Designing a minibinder for a bacterial response regulator

The target is a two-component response regulator from Profundibacterium mesophilum, or possibly one domain of it. Its site combines a hydrophobic patch, acidic helical surfaces and a neighbouring loop. All structures and outcomes here are computed, and none is measured in an assay.

Target sequence: MMKDSSDFTPCNQAVLVVEDEWLIAMDISEQLEEVGYHIVGPAHSVKEALALIDSDLVDLALLDINLAGEQSFDIAARLEREGIPFAFLTGNTATAHSRNFSAAAVLSKPVQSAELVECVHSIAPLRVG

Starting binder, 68 residues: SREAVIRAYAEREERWKRLFEEMVRMRVRLLGLSPEEAAALRRERDRAIEEMKRVLKEQLEAALRALQ

Predicted structure:
């Protein structure tokens, strides 16, 4: 009996997820994996995210603006320097968009599945066949 | 069907538990955590698992009501 090992998605890009709340991070990761993305992390801090960018291939990223009392703008600056596209995740209250990254996509938490997938698809690099 | 929904949520719970465990192993390796730091991370994982169980139970109950 032959196993069918060819069930690959056409897009297998690596998404770095930076989010300090475990359940939010895993929910996002689960949704993206269901549509064929590979998850790097999730990272819970700026230090972890930068270490993953140093050690892994990252095609795009989702960044919570606030990470346990620190802000993810250092991660965003690093991603910009490397030409890696990203979107910010923001809470429903008192979270301001960064003016320095006004061209970056922004998703409101709690993140709806369709919005998440649409956003990631829209910023993902073109697939190289 | 009701049985399919219950199975789907049980499978989702087990998948999340495995991913939490793998995430801990990855971070211990990536960051070279000390035994004390790794133990603290595992306690965070255990708390996250308990919260996950509450959330999935609530979602399962809502999904079952929607079948009524």
């Amino acid at each position: 009996m032959m196993k069918d090992s060819s069930d690959f998605t056409p897009c297998n890009q690596a998404v770095l997820v930076v989010e300090d709340e475990w359940l939010i991070a895993m929910d996002i990761s689960e949704q993206l994996e269901e549509v064929g993305y590979h998850i790097v992390g999730p990272a819970h801090s700026v230090k972890e995210a930068l270490a993953l960018i140093d050690s892994d291939l990252v095609d795009l990223a989702l960044l919570d603006i606030n990470l346990a009392g620190e802000q993810s703008f250092d991660i965003a600056a690093r991603l910009e320097r490397e030409g890696i596209p990203f979107a910010f995740l923001t809470g429903n209250t008192a979270t301001a968009h960064s003016r320095n990254f006004s061209a970056a996509a922004v998703l409101s938490k709690p993140v709806q599945s369709a919005e998440l997938v649409e956003c990631v698809h829209s910023i993902a690099p073109l697939r190289v066949g | 069907s009701r049985e399919a929904v219950i199975r789907a949520y049980a499978e989702r719970e087990e998948r999340w538990k495995r991913l939490f465990e793998e995430m801990v192993r990855m971070r211990v390796r990536l960051l070279g955590l000390s035994p004390e730091e790794a133990a603290a991370l595992r306690r965070e994982r255990d708390r996250a698992i308990e919260e996950m169980k509450r959330v999935l139970k609530e979602q399962l109950e809502a999904a079952l009501r929607a079948l009524q």

The target's Trp22, Leu23 and Met26 form the hydrophobic patch, with Asp27, Glu30 and Glu33 along the same helix. Its Gly41, Pro42 and His44 lie in the loop, and Lys47, Glu48, Ala51 and Leu52 on another helix. The binder meets this surface with two helices. Each step makes one substitution in the current lead, the best design so far, and is judged against it.

Step 1. Leu19, in the binder's first helix, rests against the target's Met26. Is L19R a help, a hindrance or neither for binding?

Prediction: A great help. Arg19 keeps the Met26 contact and adds a salt bridge to the target's Glu33. Its long stem can probably stand in for leucine while its charged tip reaches the acid. This becomes the current lead.

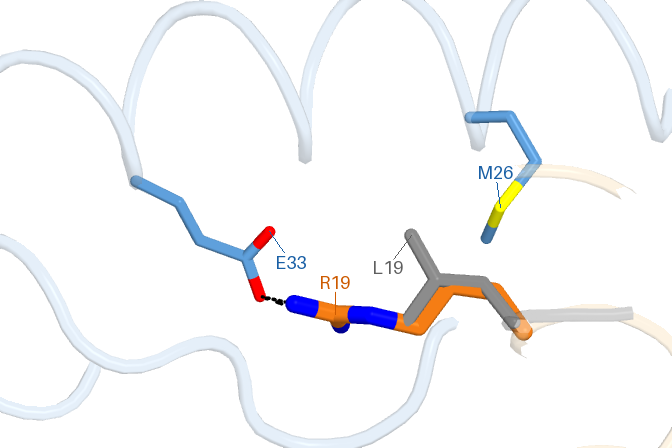
L19R beside the target's Met26 and Glu33, with the old side chain gray, the new one orange and target residues blue. Here and below, any dashes link polar atoms that lie close in one sampled model; the description keeps to bonds found in a majority of the models.

Step 2. The binder's Trp16, a turn away, covers the target's Leu23, Met26, Asp27 and Glu30, hydrogen bonding to Glu30. Is W16A favourable for binding?

Prediction: Yes, favourable. Ala16 touches only Met26, and the binder's Arg15 loses its bridge to Glu30. However, the binder's Arg19 shifts from the target's Met26 to Ser29, and the binder's Met26 and Met52 gain contact with the target's Leu52 and Met26, respectively. Removing bulk may let the helices settle better. The current lead now carries L19R and W16A.

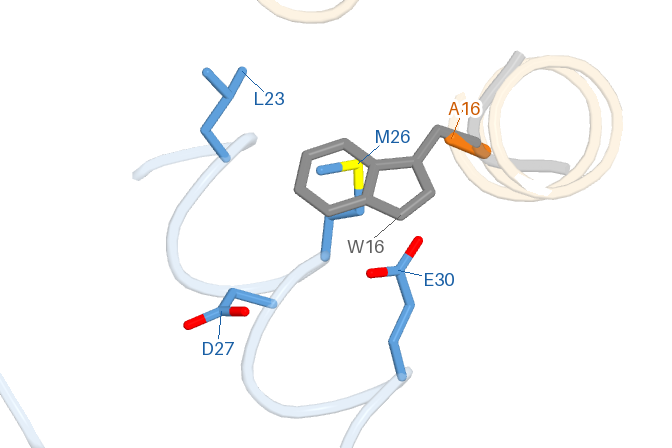
W16A beside the target's Leu23, Met26, Asp27 and Glu30.

Step 3. The binder's Ala16 now touches just the target's Met26. Does A16Q bind worse than the current lead?

Prediction: Yes, worse. Gln16 keeps that contact and hydrogen bonds to the target's Glu30. The binder's Arg15 regains its bridge to that acid, but Arg12 loses its own. Both glutamine and tryptophan bond to Glu30 yet trail alanine, suggesting that small size matters more here. Ala16 stays.

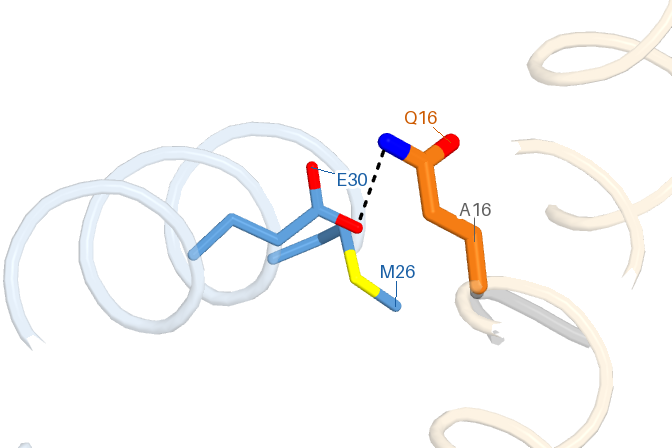
A16Q with the target's Met26 and Glu30.

Step 4. Leu30, further along the binder's first helix, lies against the target's Ala51 and Leu52. Is L30I neutral for binding?

Prediction: Yes, about neutral. Ile30 keeps these contacts and also reaches the target's Glu48. Either aliphatic shape apparently suits this patch, and the current lead is unchanged.

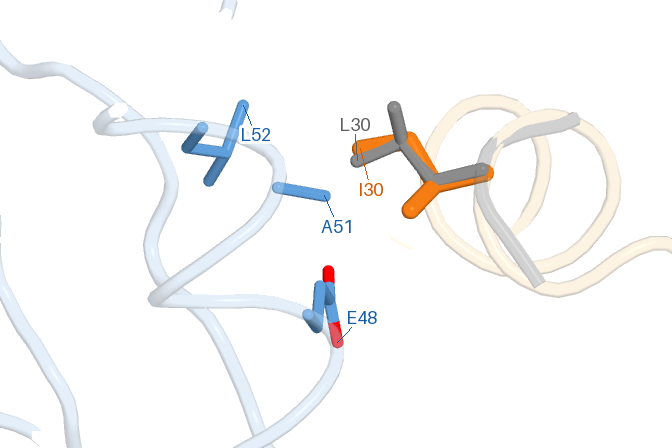
L30I with the target's Glu48, Ala51 and Leu52.

Step 5. The binder's neighbouring Leu31 leans on the target's Lys47 and Glu48. Does L31H make the binder stickier?

Prediction: No, much less sticky. His31 touches the same residues and adds a hydrogen bond to Glu48, while the binder's Arg12 packs less against the target's Glu30. A polar ring may cover the carbon stems of lysine and glutamate less well than leucine. Leu31 stays.

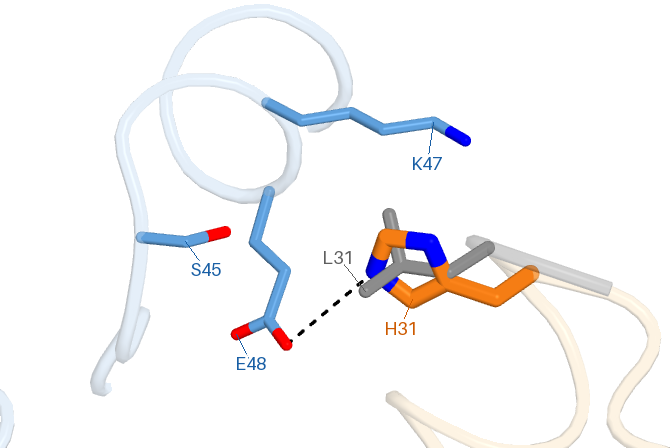
L31H near the target's Ser45, Lys47 and Glu48.

Step 6. Arg25, in the binder's first helix, has no lasting contact with the target. What is the verdict on R25A: help, hindrance or neither?

Prediction: Neither, really. Ala25 also stays clear of the target, which probably explains why the charge is dispensable. The substitution is not adopted.

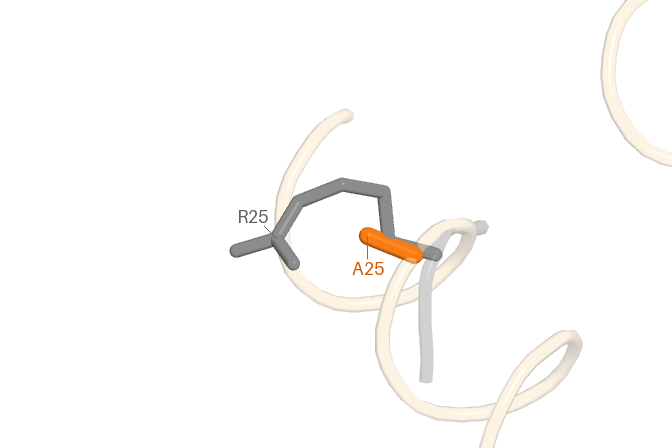
R25A, with no target residue near enough to draw.

Step 7. Back at the binder's Leu31, against the target's Lys47 and Glu48, is L31Y a favourable change for binding?

Prediction: No, strongly unfavourable. Tyr31 keeps these contacts and hydrogen bonds to the target's Ser45, but the binder's Leu30 loses the target's Ala51. As with histidine, a ring seems to fit poorly despite a new hydrogen bond. The current lead stands.

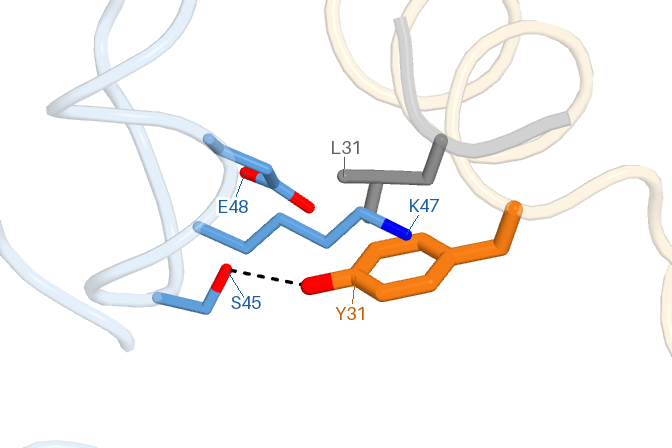
L31Y near the target's Ser45, Lys47 and Glu48.

Step 8. Arg12, early in the binder's first helix, lies against the target's Glu30 and forms a salt bridge with it. Is the R12I variant a worse binder than the current lead?

Prediction: Yes, far worse. Ile12 makes no persistent target contact, and the binder's Met26 slips from the target's Gly41. A short, uncharged side chain cannot replace the bridge, which likely anchors this end of the interface. Arg12 stays.

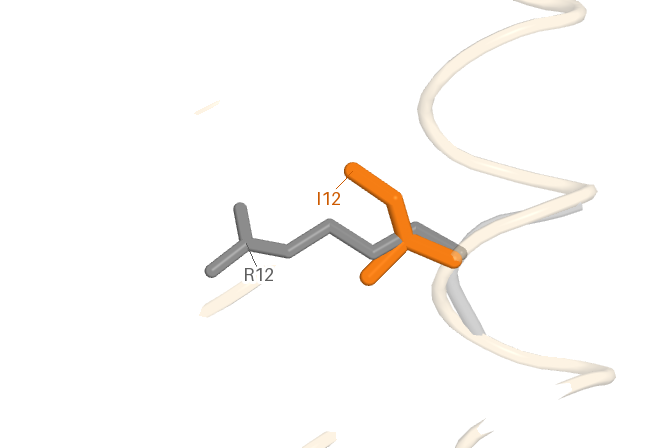
R12I, with the old binder overlaid on the new pose and no target residue near enough to draw.

Step 9. Glu51, in the binder's second helix, touches the target's Leu23. Is E51D neutral as far as binding goes?

Prediction: Yes, essentially neutral. Asp51 still touches Leu23, so the extra length of glutamate seems to matter little. The current lead keeps Glu51.

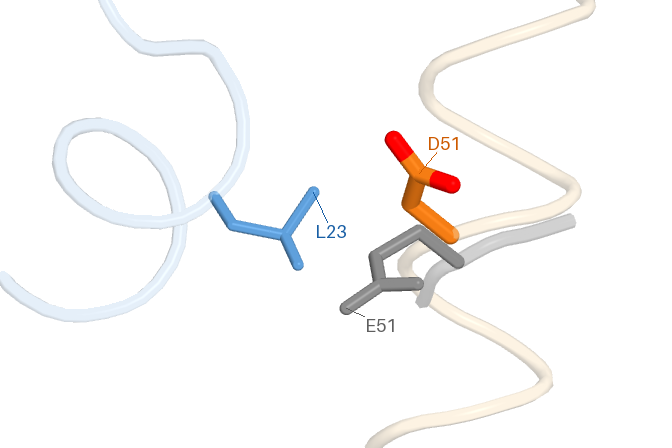
E51D beside the target's Leu23.

Step 10. Ala48, on the same binder helix, sits against the target's Trp22. Does A48S make the binder stickier?

Prediction: No, less sticky. Ser48 retains the contact but gains no hydrogen bond to the target. A hydroxyl probably suits this nonpolar spot less well than a plain methyl group, and serine is also a poorer helix former. Ala48 stays.

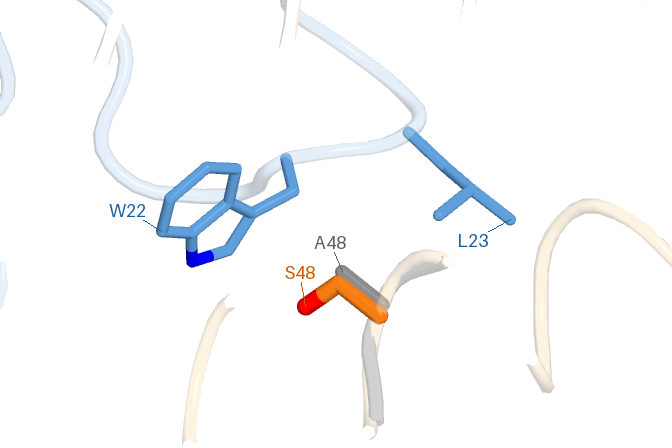
A48S beside the target's Trp22 and Leu23.

Step 11. The binder's Arg45, a turn earlier, also lies on the target's Trp22. Does R45F help binding, hinder it or do neither?

Prediction: It hinders it greatly. Phe45 still meets Trp22, but the binder's Leu41, Phe20 and Ala16 lose the target's Trp22, Leu23 and Met26, respectively. Gains elsewhere, including a bridge from the binder's Arg15 to the target's Glu30, do not compensate. The rigid ring may upset packing that flexible arginine permits. Arg45 stays.

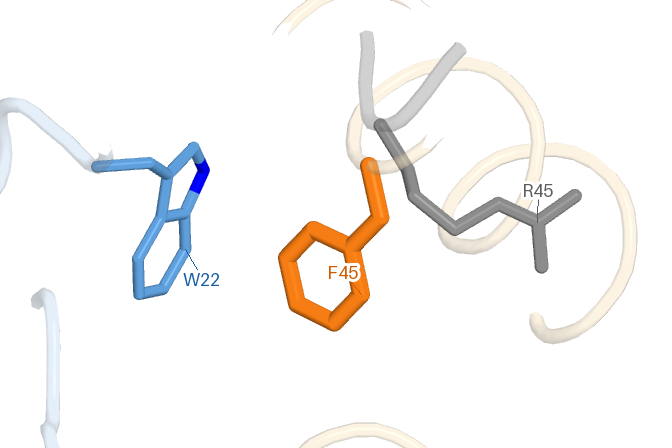
R45F against the target's Trp22.

Step 12. Returning to the binder's Ala48, which rests on the target's Trp22, is A48F favourable for binding?

Prediction: No, highly unfavourable. Phe48 touches Trp22 too, and only the packing of the binder's distant Arg12 on the target's Glu30 is lost. The contacts explain little, though crowding is plausible. Alanine remains in place.

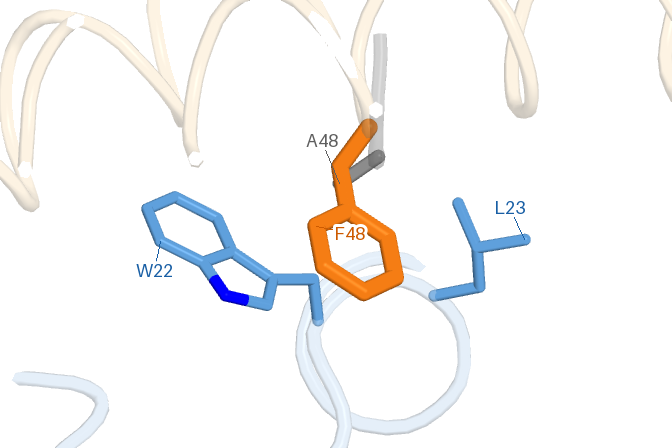
A48F beside the target's Trp22 and Leu23.

Step 13. Met23, in the binder's first helix, touches the target's Trp22 and Pro42. Does M23F bind worse than the current lead?

Prediction: Yes, much worse. Phe23 keeps these partners and adds the target's Gly41 and His44, but the binder's Met26 loses the target's Leu52. The ring may prop the helix away where methionine can bend to fit. Met23 stays.

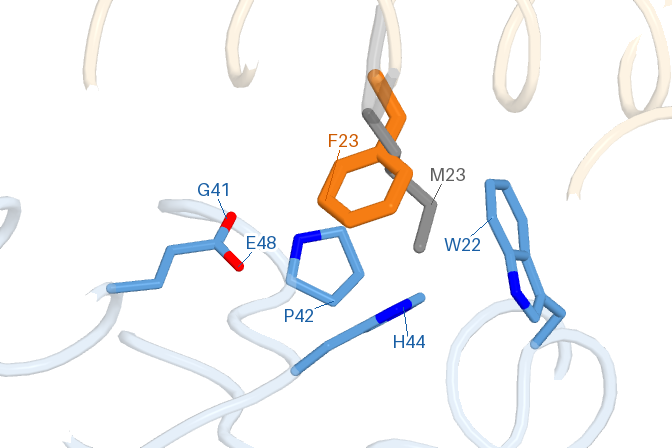
M23F among the target's Trp22, Gly41, Pro42, His44 and Glu48.

Step 14. With the binder's Met23 still between the target's Trp22 and Pro42, is M23Y neutral for binding?

Prediction: No, it is very detrimental. Tyr23 holds these contacts and hydrogen bonds to the target's Ser29, yet the binder's Met26 again loses the target's Leu52, and its Leu31 loses the target's Lys47. Both aromatics thus seem to disturb neighbouring packing. The current lead is unchanged.

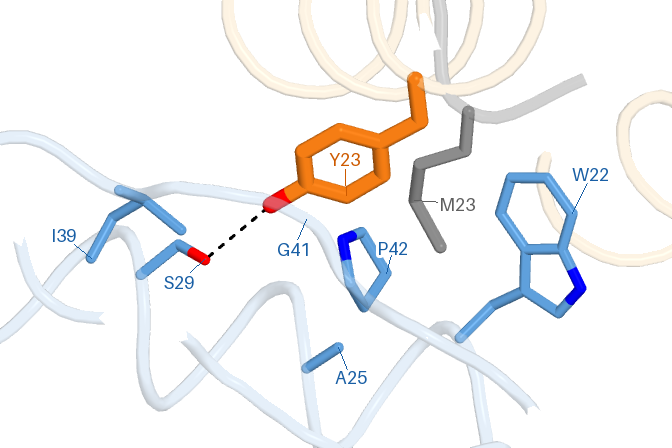
M23Y among target residues including Trp22, Ser29 and Pro42.

Step 15. The binder's Arg19 touches the target's Ser29 and bridges to its Glu33. Does R19K make the binder stickier?

Prediction: No, less sticky. Lys19 preserves the salt bridge but loses Ser29, and the binder's Met26 parts from the target's Leu52. Charge alone appears insufficient, and arginine's longer reach and broad tip probably contribute. Arg19 stays.

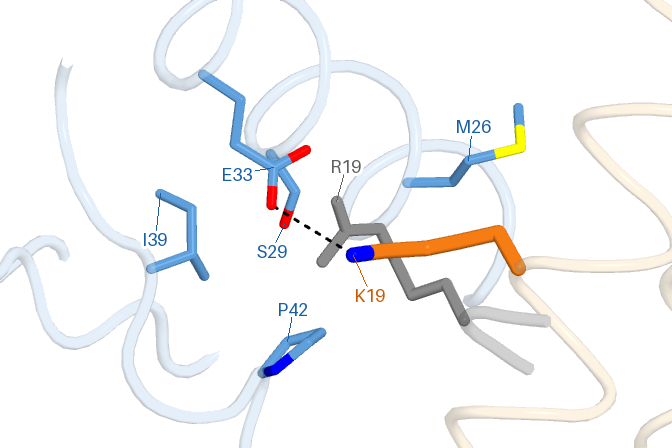
R19K near target residues including Met26, Ser29 and Glu33.

Step 16. The binder's Leu31 still rests on the target's Lys47 and Glu48. Is L31I a help, a hindrance or neither for binding?

Prediction: Neither, really. Ile31 keeps the same partners, though the binder's Arg27 loses the target's His44. Unlike the rings, another aliphatic side chain of leucine's size appears to fit. Leu31 is kept.

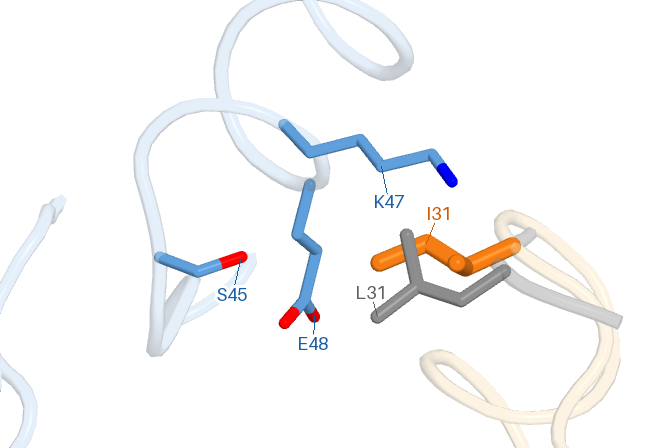
L31I near the target's Ser45, Lys47 and Glu48.

The best design overall carries L19R and W16A. It is predicted to bind far better than the start, with a confidently modelled interface.

Final sequence: SREAVIRAYAEREERAKRRFEEMVRMRVRLLGLSPEEAAALRRERDRAIEEMKRVLKEQLEAALRALQ

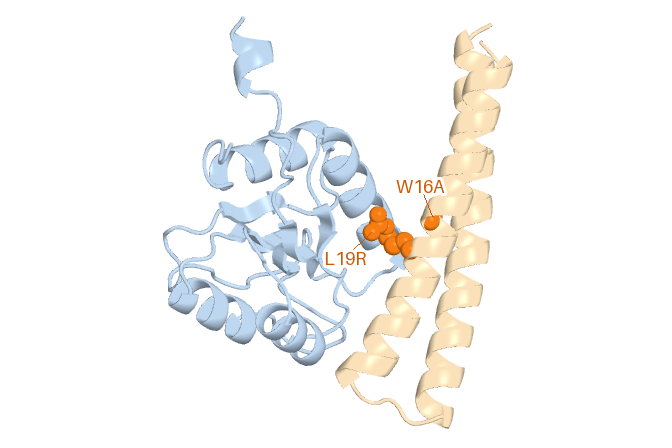
The final complex, with the target pale blue, the binder pale orange and the side chains changed by W16A and L19R as orange spheres.

The predictions favour a snug hydrophobic centre flanked by arginines. The binder's Arg12 and Arg19 pair with the target's Glu30 and Glu33, and alanine does best between them at position 16. Around the target's Trp22, the preferred binder residues are flexible Met23 and Arg45 and small, nonpolar Ala48. Binder positions 30 and 31 accept leucine or isoleucine against the target's helix from Lys47 to Leu52, while position 51 takes either acid and position 25 can lose its charge.

Other binder residues contribute modelled contacts but are untested. Phe20, Leu41, Glu44, Met52 and Val55 surround the target's hydrophobic patch, Met26 meets its Gly41 and Leu52, and Arg27 bridges to its Glu48.

The predictions argue against rings at binder positions 23, 31, 45 and 48, larger residues at 16, serine at 48, and giving up arginine at 12 or 19. Added hydrogen bonds repeatedly accompany weaker predicted binding here, so a new contact is best judged together with its effect on the surrounding fit.